# Shaping an antibody against an AlpA family regulator

The target is an AlpA family transcriptional regulator from Desulfobulbaceae.

Target sequence: MNTNGGLYMKNTDTLLRLSQVEAIVGLKKSKIYNLIQNKEFPEPFRLGKRSVRWTESAVQAWIQSLSSAGQAHPNDCSQGRS

Starting antibody Fv, with VH and VL each numbered sequentially: VH: EVQLVESGAEVKKPGASVKVSCKASGYTFTIKLMHWVRQAPGQRLEWMGWIMMSDDSAKYSQKFQDRVTITRDTSASTAYMELSSLRSEDTAIYYCARLVFSVRKVLKPSNESLNSYWGQGTLVTVSS VL: QSALTQPASVSGSPGQSITISCTGTSSDVEGINLASWFQQHPGKAPKLMLYDVSTRASGVSSRFSGSKSGNTASLTISGLQAEDEADYYCSSLALGLRFVFGGGTKLTVL

All structures and binding outcomes here are computed predictions, and none has been measured.

## CDR-L3 and the heavy-chain loops

Round 1 puts VH T30V + VL G96T on the binder, and predicted binding falls far below that of the starting design. Originally, VH T30 in CDR-H1 hydrogen bonds to the backbone of target A69, while VL G96 in CDR-L3 bonds backbone to backbone with target A23 and I24. Valine has no hydroxyl, and threonine may crowd a close approach that suits glycine. The variant has no reliable pose to confirm either idea.

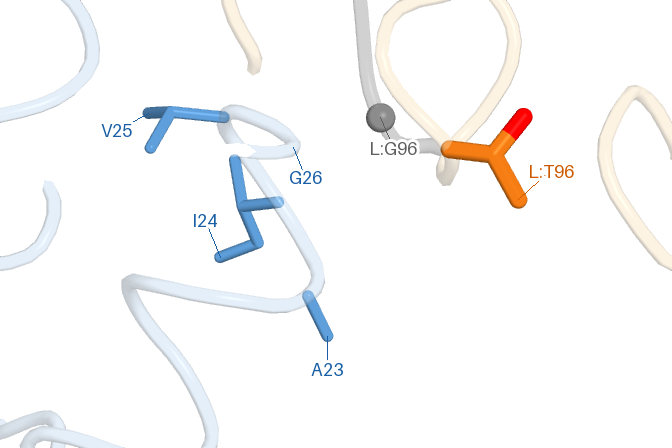
VL G96T beside target A23, I24, V25 and G26, with the old side chain in gray, the new one in orange and the target in blue. Each close-up shows one of several predicted models, with close polar atoms joined by dashes; a bond that most other predictions lack is treated as absent in the text.

In round 2, the binder bearing VH D55L + VL G96D is predicted to badly underperform the starting design. VH D55 in CDR-H2 only grazes target K31 and L35, so suspicion falls on the glycine, whose replacement would put a charge beside the target backbone. This remains an inference, as the variant cannot be placed with confidence.

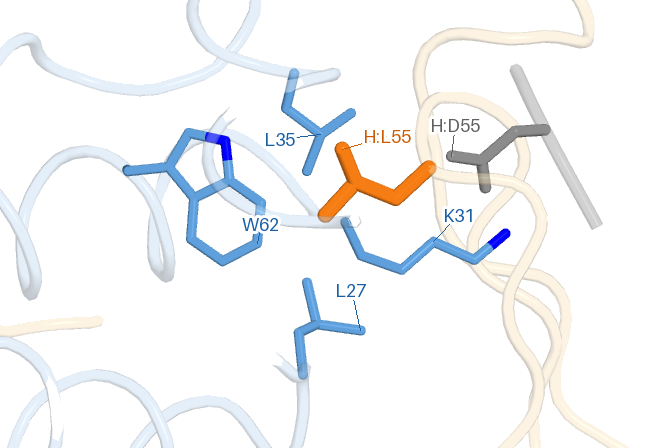
VH D55L with target L27, K31, L35 and W62.

Round 3 tries VH Y27F, and predicted affinity goes up. Neither ring at this CDR-H1 position keeps steady contact with the target. The pose shifts and VH R98 stops packing against target S68, which does not explain the gain. Removing the hydroxyl may change how the loop settles. This variant becomes the best design so far.

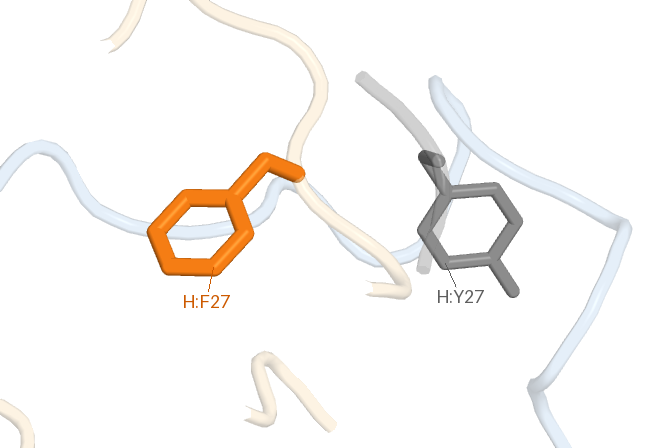
VH Y27F, with no target residue near enough to draw.

With VH L33T + VL L97Y in round 4, the binder is expected to bind far less strongly than the best design so far. VH L33 rests against target L66, while VL L97 meets target V25 and I63 and bonds to the backbone of I24. Threonine offers less nonpolar surface, and tyrosine's rigid, polar-tipped ring may fit poorly. No trustworthy pose emerges, and either substitution could be responsible.

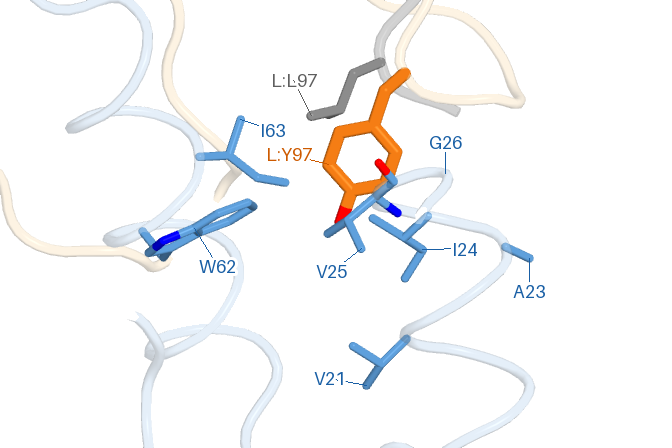
VL L97Y among target residues including I24, V25, W62 and I63.

## In and around CDR-H3

Round 5 makes VH Y117V, and modelled binding goes down. This position at the end of CDR-H3 has no lasting target contact with either residue, yet the pose moves. VH R104 loses its salt bridge to target E56 and its packing against Q60, and VH R98 loses a hydrogen bond to target S68. New backbone bonds from VH F101 and V103 to target Q64 apparently fail to compensate. The tyrosine may support the loop from behind.

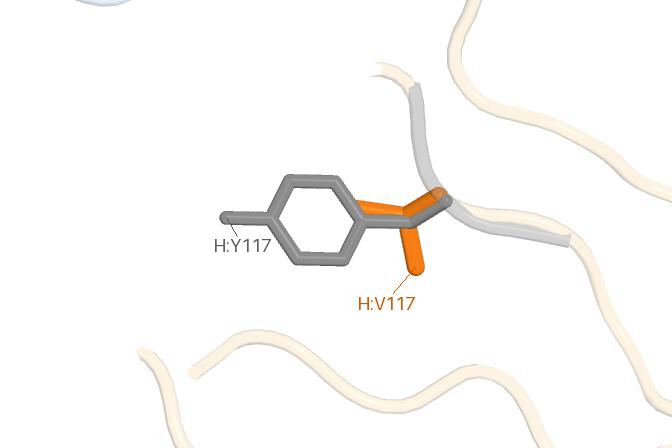
VH Y117V, with no target residue near enough to draw.

The round 6 binder, bearing VH F29L + VL L95I + VL G96S, falls far short of the best design so far in predicted binding. VH L29 keeps the phenylalanine's contact with target A69, but VL I95 gives up target I24 and merely brushes A23. VL S96 still hydrogen bonds to both of those residues, while its neighbor VL L97 loses its backbone bond to I24. The salt bridge from VH D55 to target K31 also goes. Despite new contacts elsewhere, a disturbed CDR-L3 plausibly contributes to the loss.

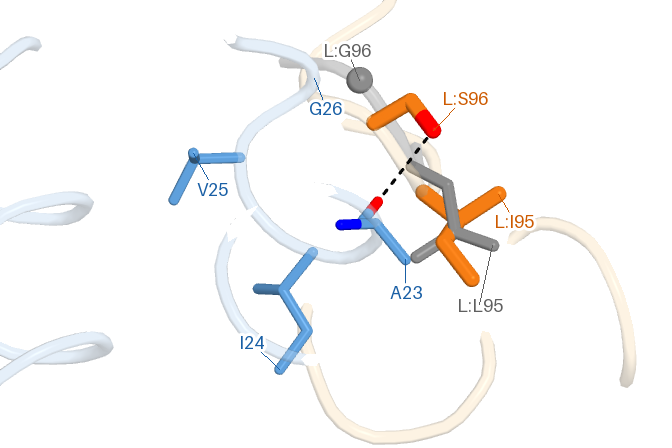
VL L95I + VL G96S alongside target A23, I24, V25 and G26.

In round 7, predicted affinity for the VH F101L + VH E112H variant rises. VH L101 keeps the packing against target I63 and the backbone bond to S67, and adds contact with target L66. VH position 112 has no steady contact before or after. As the pose adjusts, VH M52 meets target L27, VH L99 bonds to target S67 and VH L107 reaches target S57, though VH K59 and R104 give up contacts. Leucine may suit this hydrophobic patch better than a flat ring, but its effect is not isolated. Both substitutions carry forward.

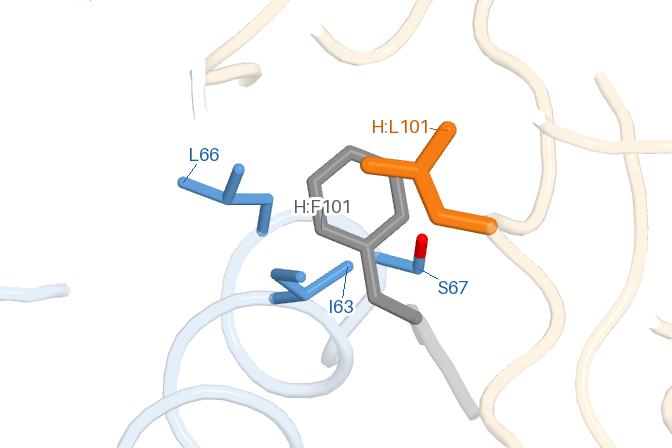
VH F101L with target I63, L66 and S67.

Given VH K32P + VH S57G + VH R104S in round 8, the binder is expected to bind much less strongly. Beforehand, VH K32 lies against target L66 and A72, VH S57 skims target L27 and K31, and VH R104 pairs with target E56. Serine cannot supply that salt bridge, while proline and glycine could reshape CDR-H1 and CDR-H2. With no dependable pose, the causes stay entangled.

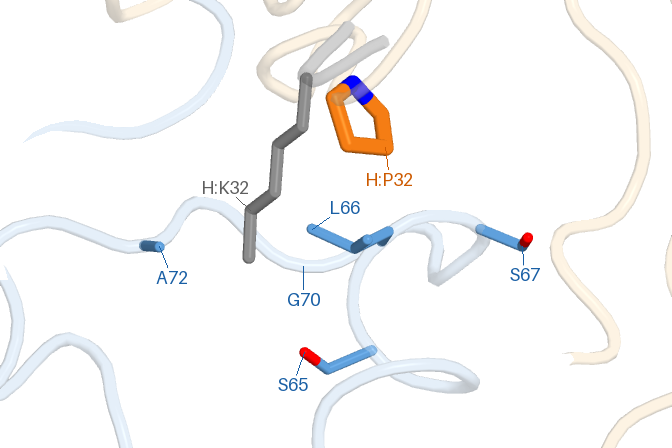
VH K32P near target S65, L66, S67, G70 and A72.

Round 9 introduces VH L99D + VH L107F, and computed binding drops steeply. VH D99 packs against target S67 and hydrogen bonds to S68, but the leucine's backbone bond to S67 disappears, as does the bond from VH R98 to that same serine. VH F107 loses the leucine's contact with target S57, and VH F29 and M52 lose packing too. New hydrogen bonds may be a poor trade if they displace existing ones or partly bury a charge.

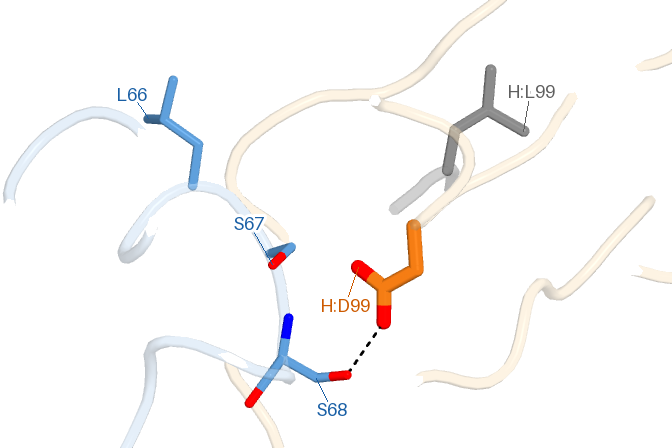
VH L99D beside target L66, S67 and S68.

In round 10, the binder bearing VH L33M + VH L99A + VH L101V is predicted to perform far worse than the best design so far. VH L33 has only slight contact with target L66 at this stage, and VH L99 holds target S67 through its backbone. VH L101 covers target I63 and L66, which a shorter valine might struggle to reach. The variant's placement is too uncertain to check this.

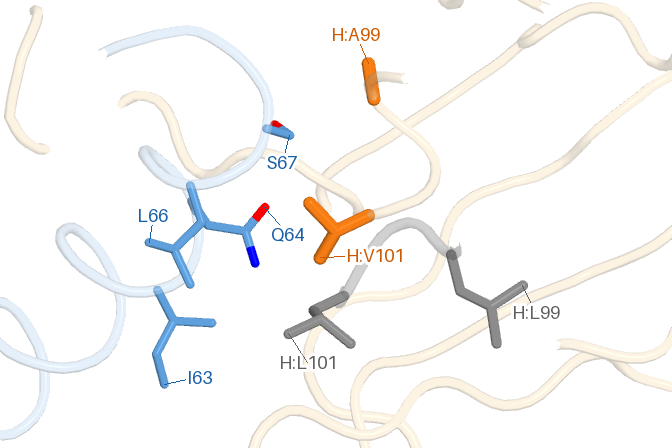
VH L99A + VH L101V with target I63, Q64, L66 and S67.

## CDR-H2, CDR-H1 and the light-chain contacts

Round 11 tests VH D55N, and predicted affinity stays about the same. The aspartate's salt bridge to target K31 gives way to glancing contacts with K31, N34 and L35. In the shifted pose, VH K105 meets target E56, while VH L107 leaves target S57 and VL L97 loses its bond to target I24. This salt bridge seems dispensable, perhaps because water competes for its charges. The substitution is not kept.

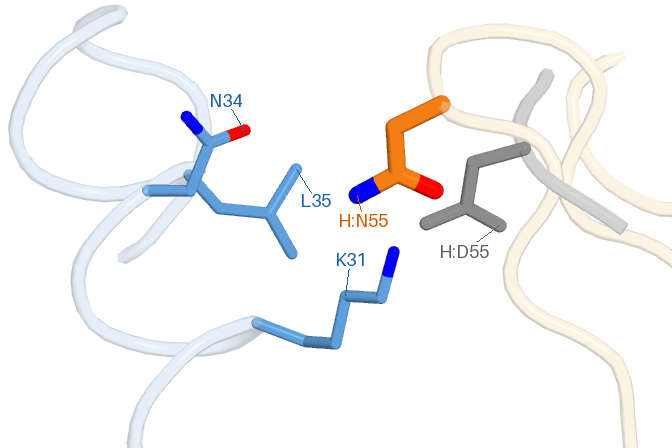
VH D55N near target K31, N34 and L35.

With VH F27G + VL L95F in round 12, the binder is predicted to hold the target far less strongly. The contacts explain little. VL F95 touches target A23 and I24 as leucine does, and VH position 27 still has no steady partner. VH K105 gains a salt bridge to target E56 while VH L107 leaves target S57. Replacing a ring with glycine may loosen CDR-H1, though the larger VL residue could also carry a cost.

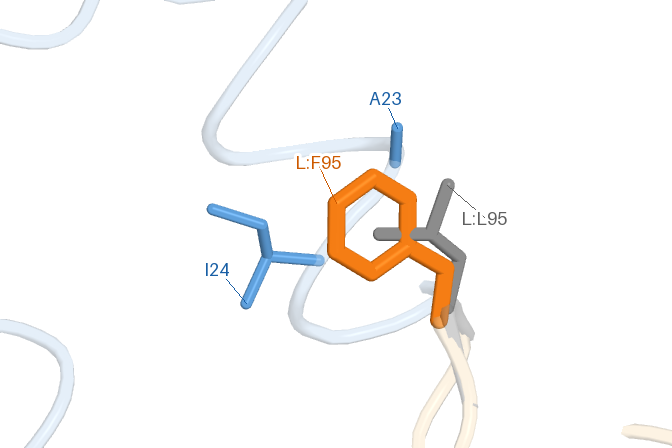
VL L95F beside target A23 and I24.

Round 13 places VH D55T + VL L93K + VL G96L on the binder, and predicted binding is sharply down. No convincing pose results. VH D55 pairs with target K31 beforehand, but round 11 suggests its charge can be spared, and VL L93 only brushes target I63. A likely problem is leucine's bulk where VL G96 approaches the backbone of target A23 and I24, consistent with every other variant that replaces this glycine.

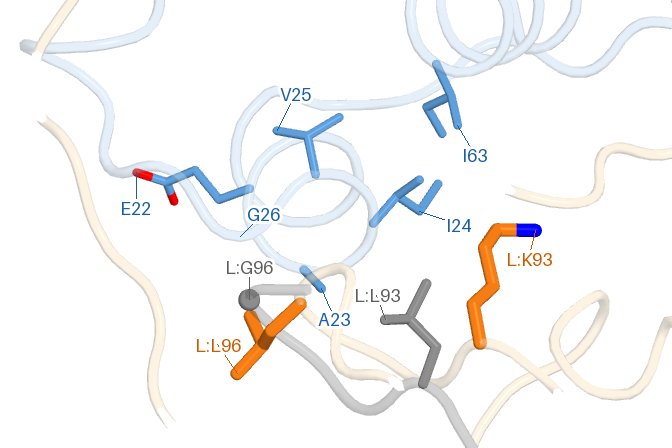
VL L93K + VL G96L with target E22 through G26 and I63.

The round 14 binder, bearing VH F27N + VH W50I, is predicted to underperform the best design so far. VH W50 in CDR-H2 lightly touches target V25, G26 and L27, and isoleucine keeps none of this. The pose shifts, separating VH M52 from target L27 while VH K59 gains a bond to target G26. VH N27 makes no steady target contact. Either lost ring could be helping to shape its loop.

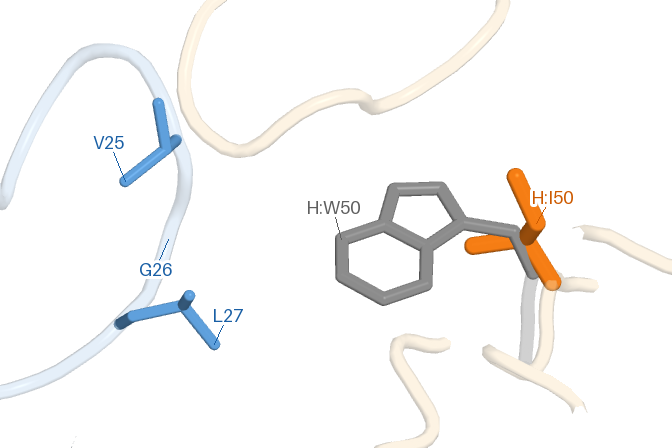
VH W50I near target V25, G26 and L27.

## The loops facing target I24 and Q60 to A69

In round 15, predicted affinity for the VH V100D + VL L95G variant plunges. VH V100 sits at the edge of contact with target S67, and VL L95 rests on target A23 and I24. Glycine removes that packing side chain, while aspartate adds a charge that may lack a partner. Both explanations are tentative because the complex cannot be modelled reliably.

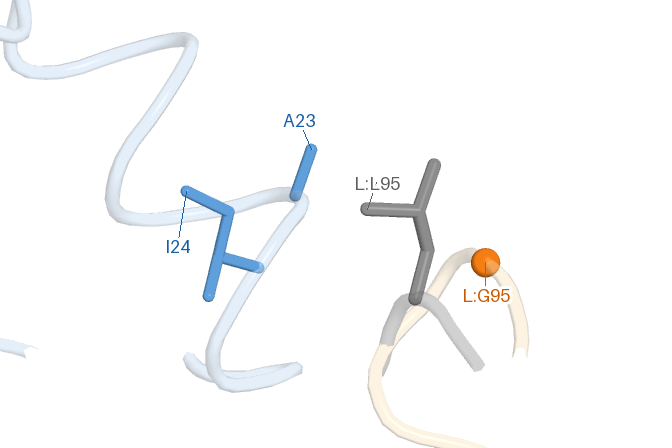
VL L95G beside target A23 and I24.

Given VH L33F + VH S57K in round 16, the binder is expected to bind much more weakly. VH L33 makes marginal contact with target L66, as VH S57 does with target L27 and K31. Both replacements are larger, and no credible pose is found. Light contact does not necessarily mean there is room to grow.

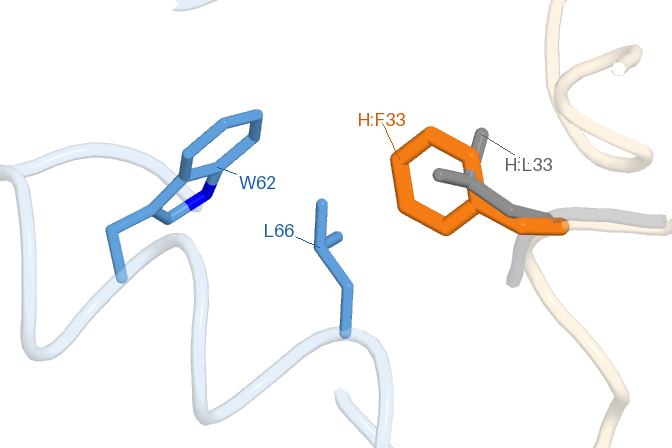
VH L33F with target W62 and L66.

Round 17 makes VH L114Y + VL L93R + VL L97M, and predicted binding goes up against the best design so far. Where VH L114 only skims target S67, tyrosine lies along Q64, S67, S68 and A69. VL R93 turns a faint contact with target I63 into packing and hydrogen bonds to target Q60, a pairing suited to arginine's long stem and polar tip. VL M97 retains the backbone bond to target I24 and the contacts with V25 and I63, and its flexible chain also reaches W62 and L66. All three gain contacts in a shifted pose, so none takes sole credit, and all are kept.

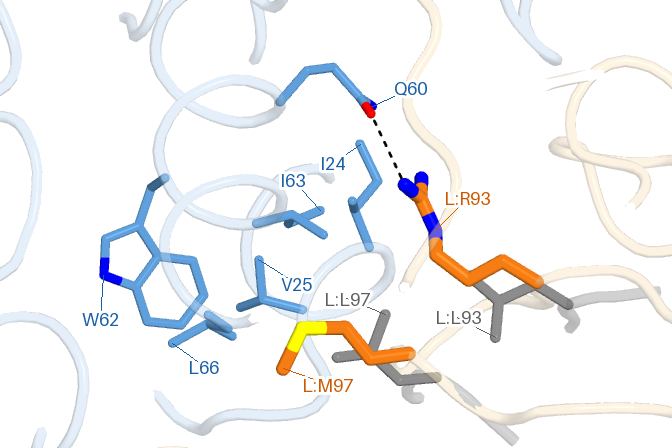
VL L93R + VL L97M among target I24, V25, Q60, W62, I63 and L66.

## The whole interface

The best design overall combines VH Y27F + VH F101L + VH E112H + VH L114Y + VL L93R + VL L97M. It has a confidently modelled interface and is predicted to bind far better than the start.

Final sequence: VH: EVQLVESGAEVKKPGASVKVSCKASGFTFTIKLMHWVRQAPGQRLEWMGWIMMSDDSAKYSQKFQDRVTITRDTSASTAYMELSSLRSEDTAIYYCARLVLSVRKVLKPSNHSYNSYWGQGTLVTVSS VL: QSALTQPASVSGSPGQSITISCTGTSSDVEGINLASWFQQHPGKAPKLMLYDVSTRASGVSSRFSGSKSGNTASLTISGLQAEDEADYYCSSRALGMRFVFGGGTKLTVL

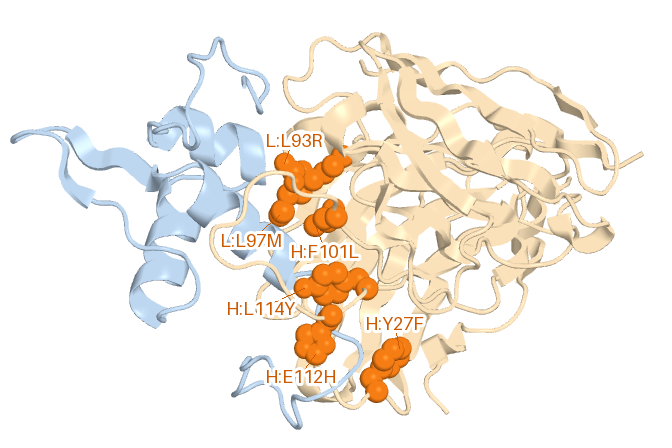
The final complex, with the target in pale blue, the binder in pale orange and the side chains that differ from the start as orange spheres.

The predictions favor adaptable hydrophobic side chains over target V25, L27, W62, I63 and L66, supplied here by VH M52, VH L101 and VL M97. Next to that patch, they favor leucine at VL 95 and glycine at VL 96, with the CDR-L3 backbone bonding to target A23 and I24.

Around this core, the preferred design holds target S67 and S68 with VH R98 and the broad ring of VH Y114. Arginines at VH 104 and VL 93 meet target E56 and Q60, respectively. Target K31 ends up paired with VH D56, and a charge at VH 55 appears optional. Away from direct contact, phenylalanine is favored over tyrosine at VH 27, and tyrosine over valine at VH 117.

The changes to avoid, judged mostly from combined substitutions, are adding a side chain at VL 96, placing aspartate at VH 99 or 100, replacing VH L33, and removing the aromatic residues that may support the loops.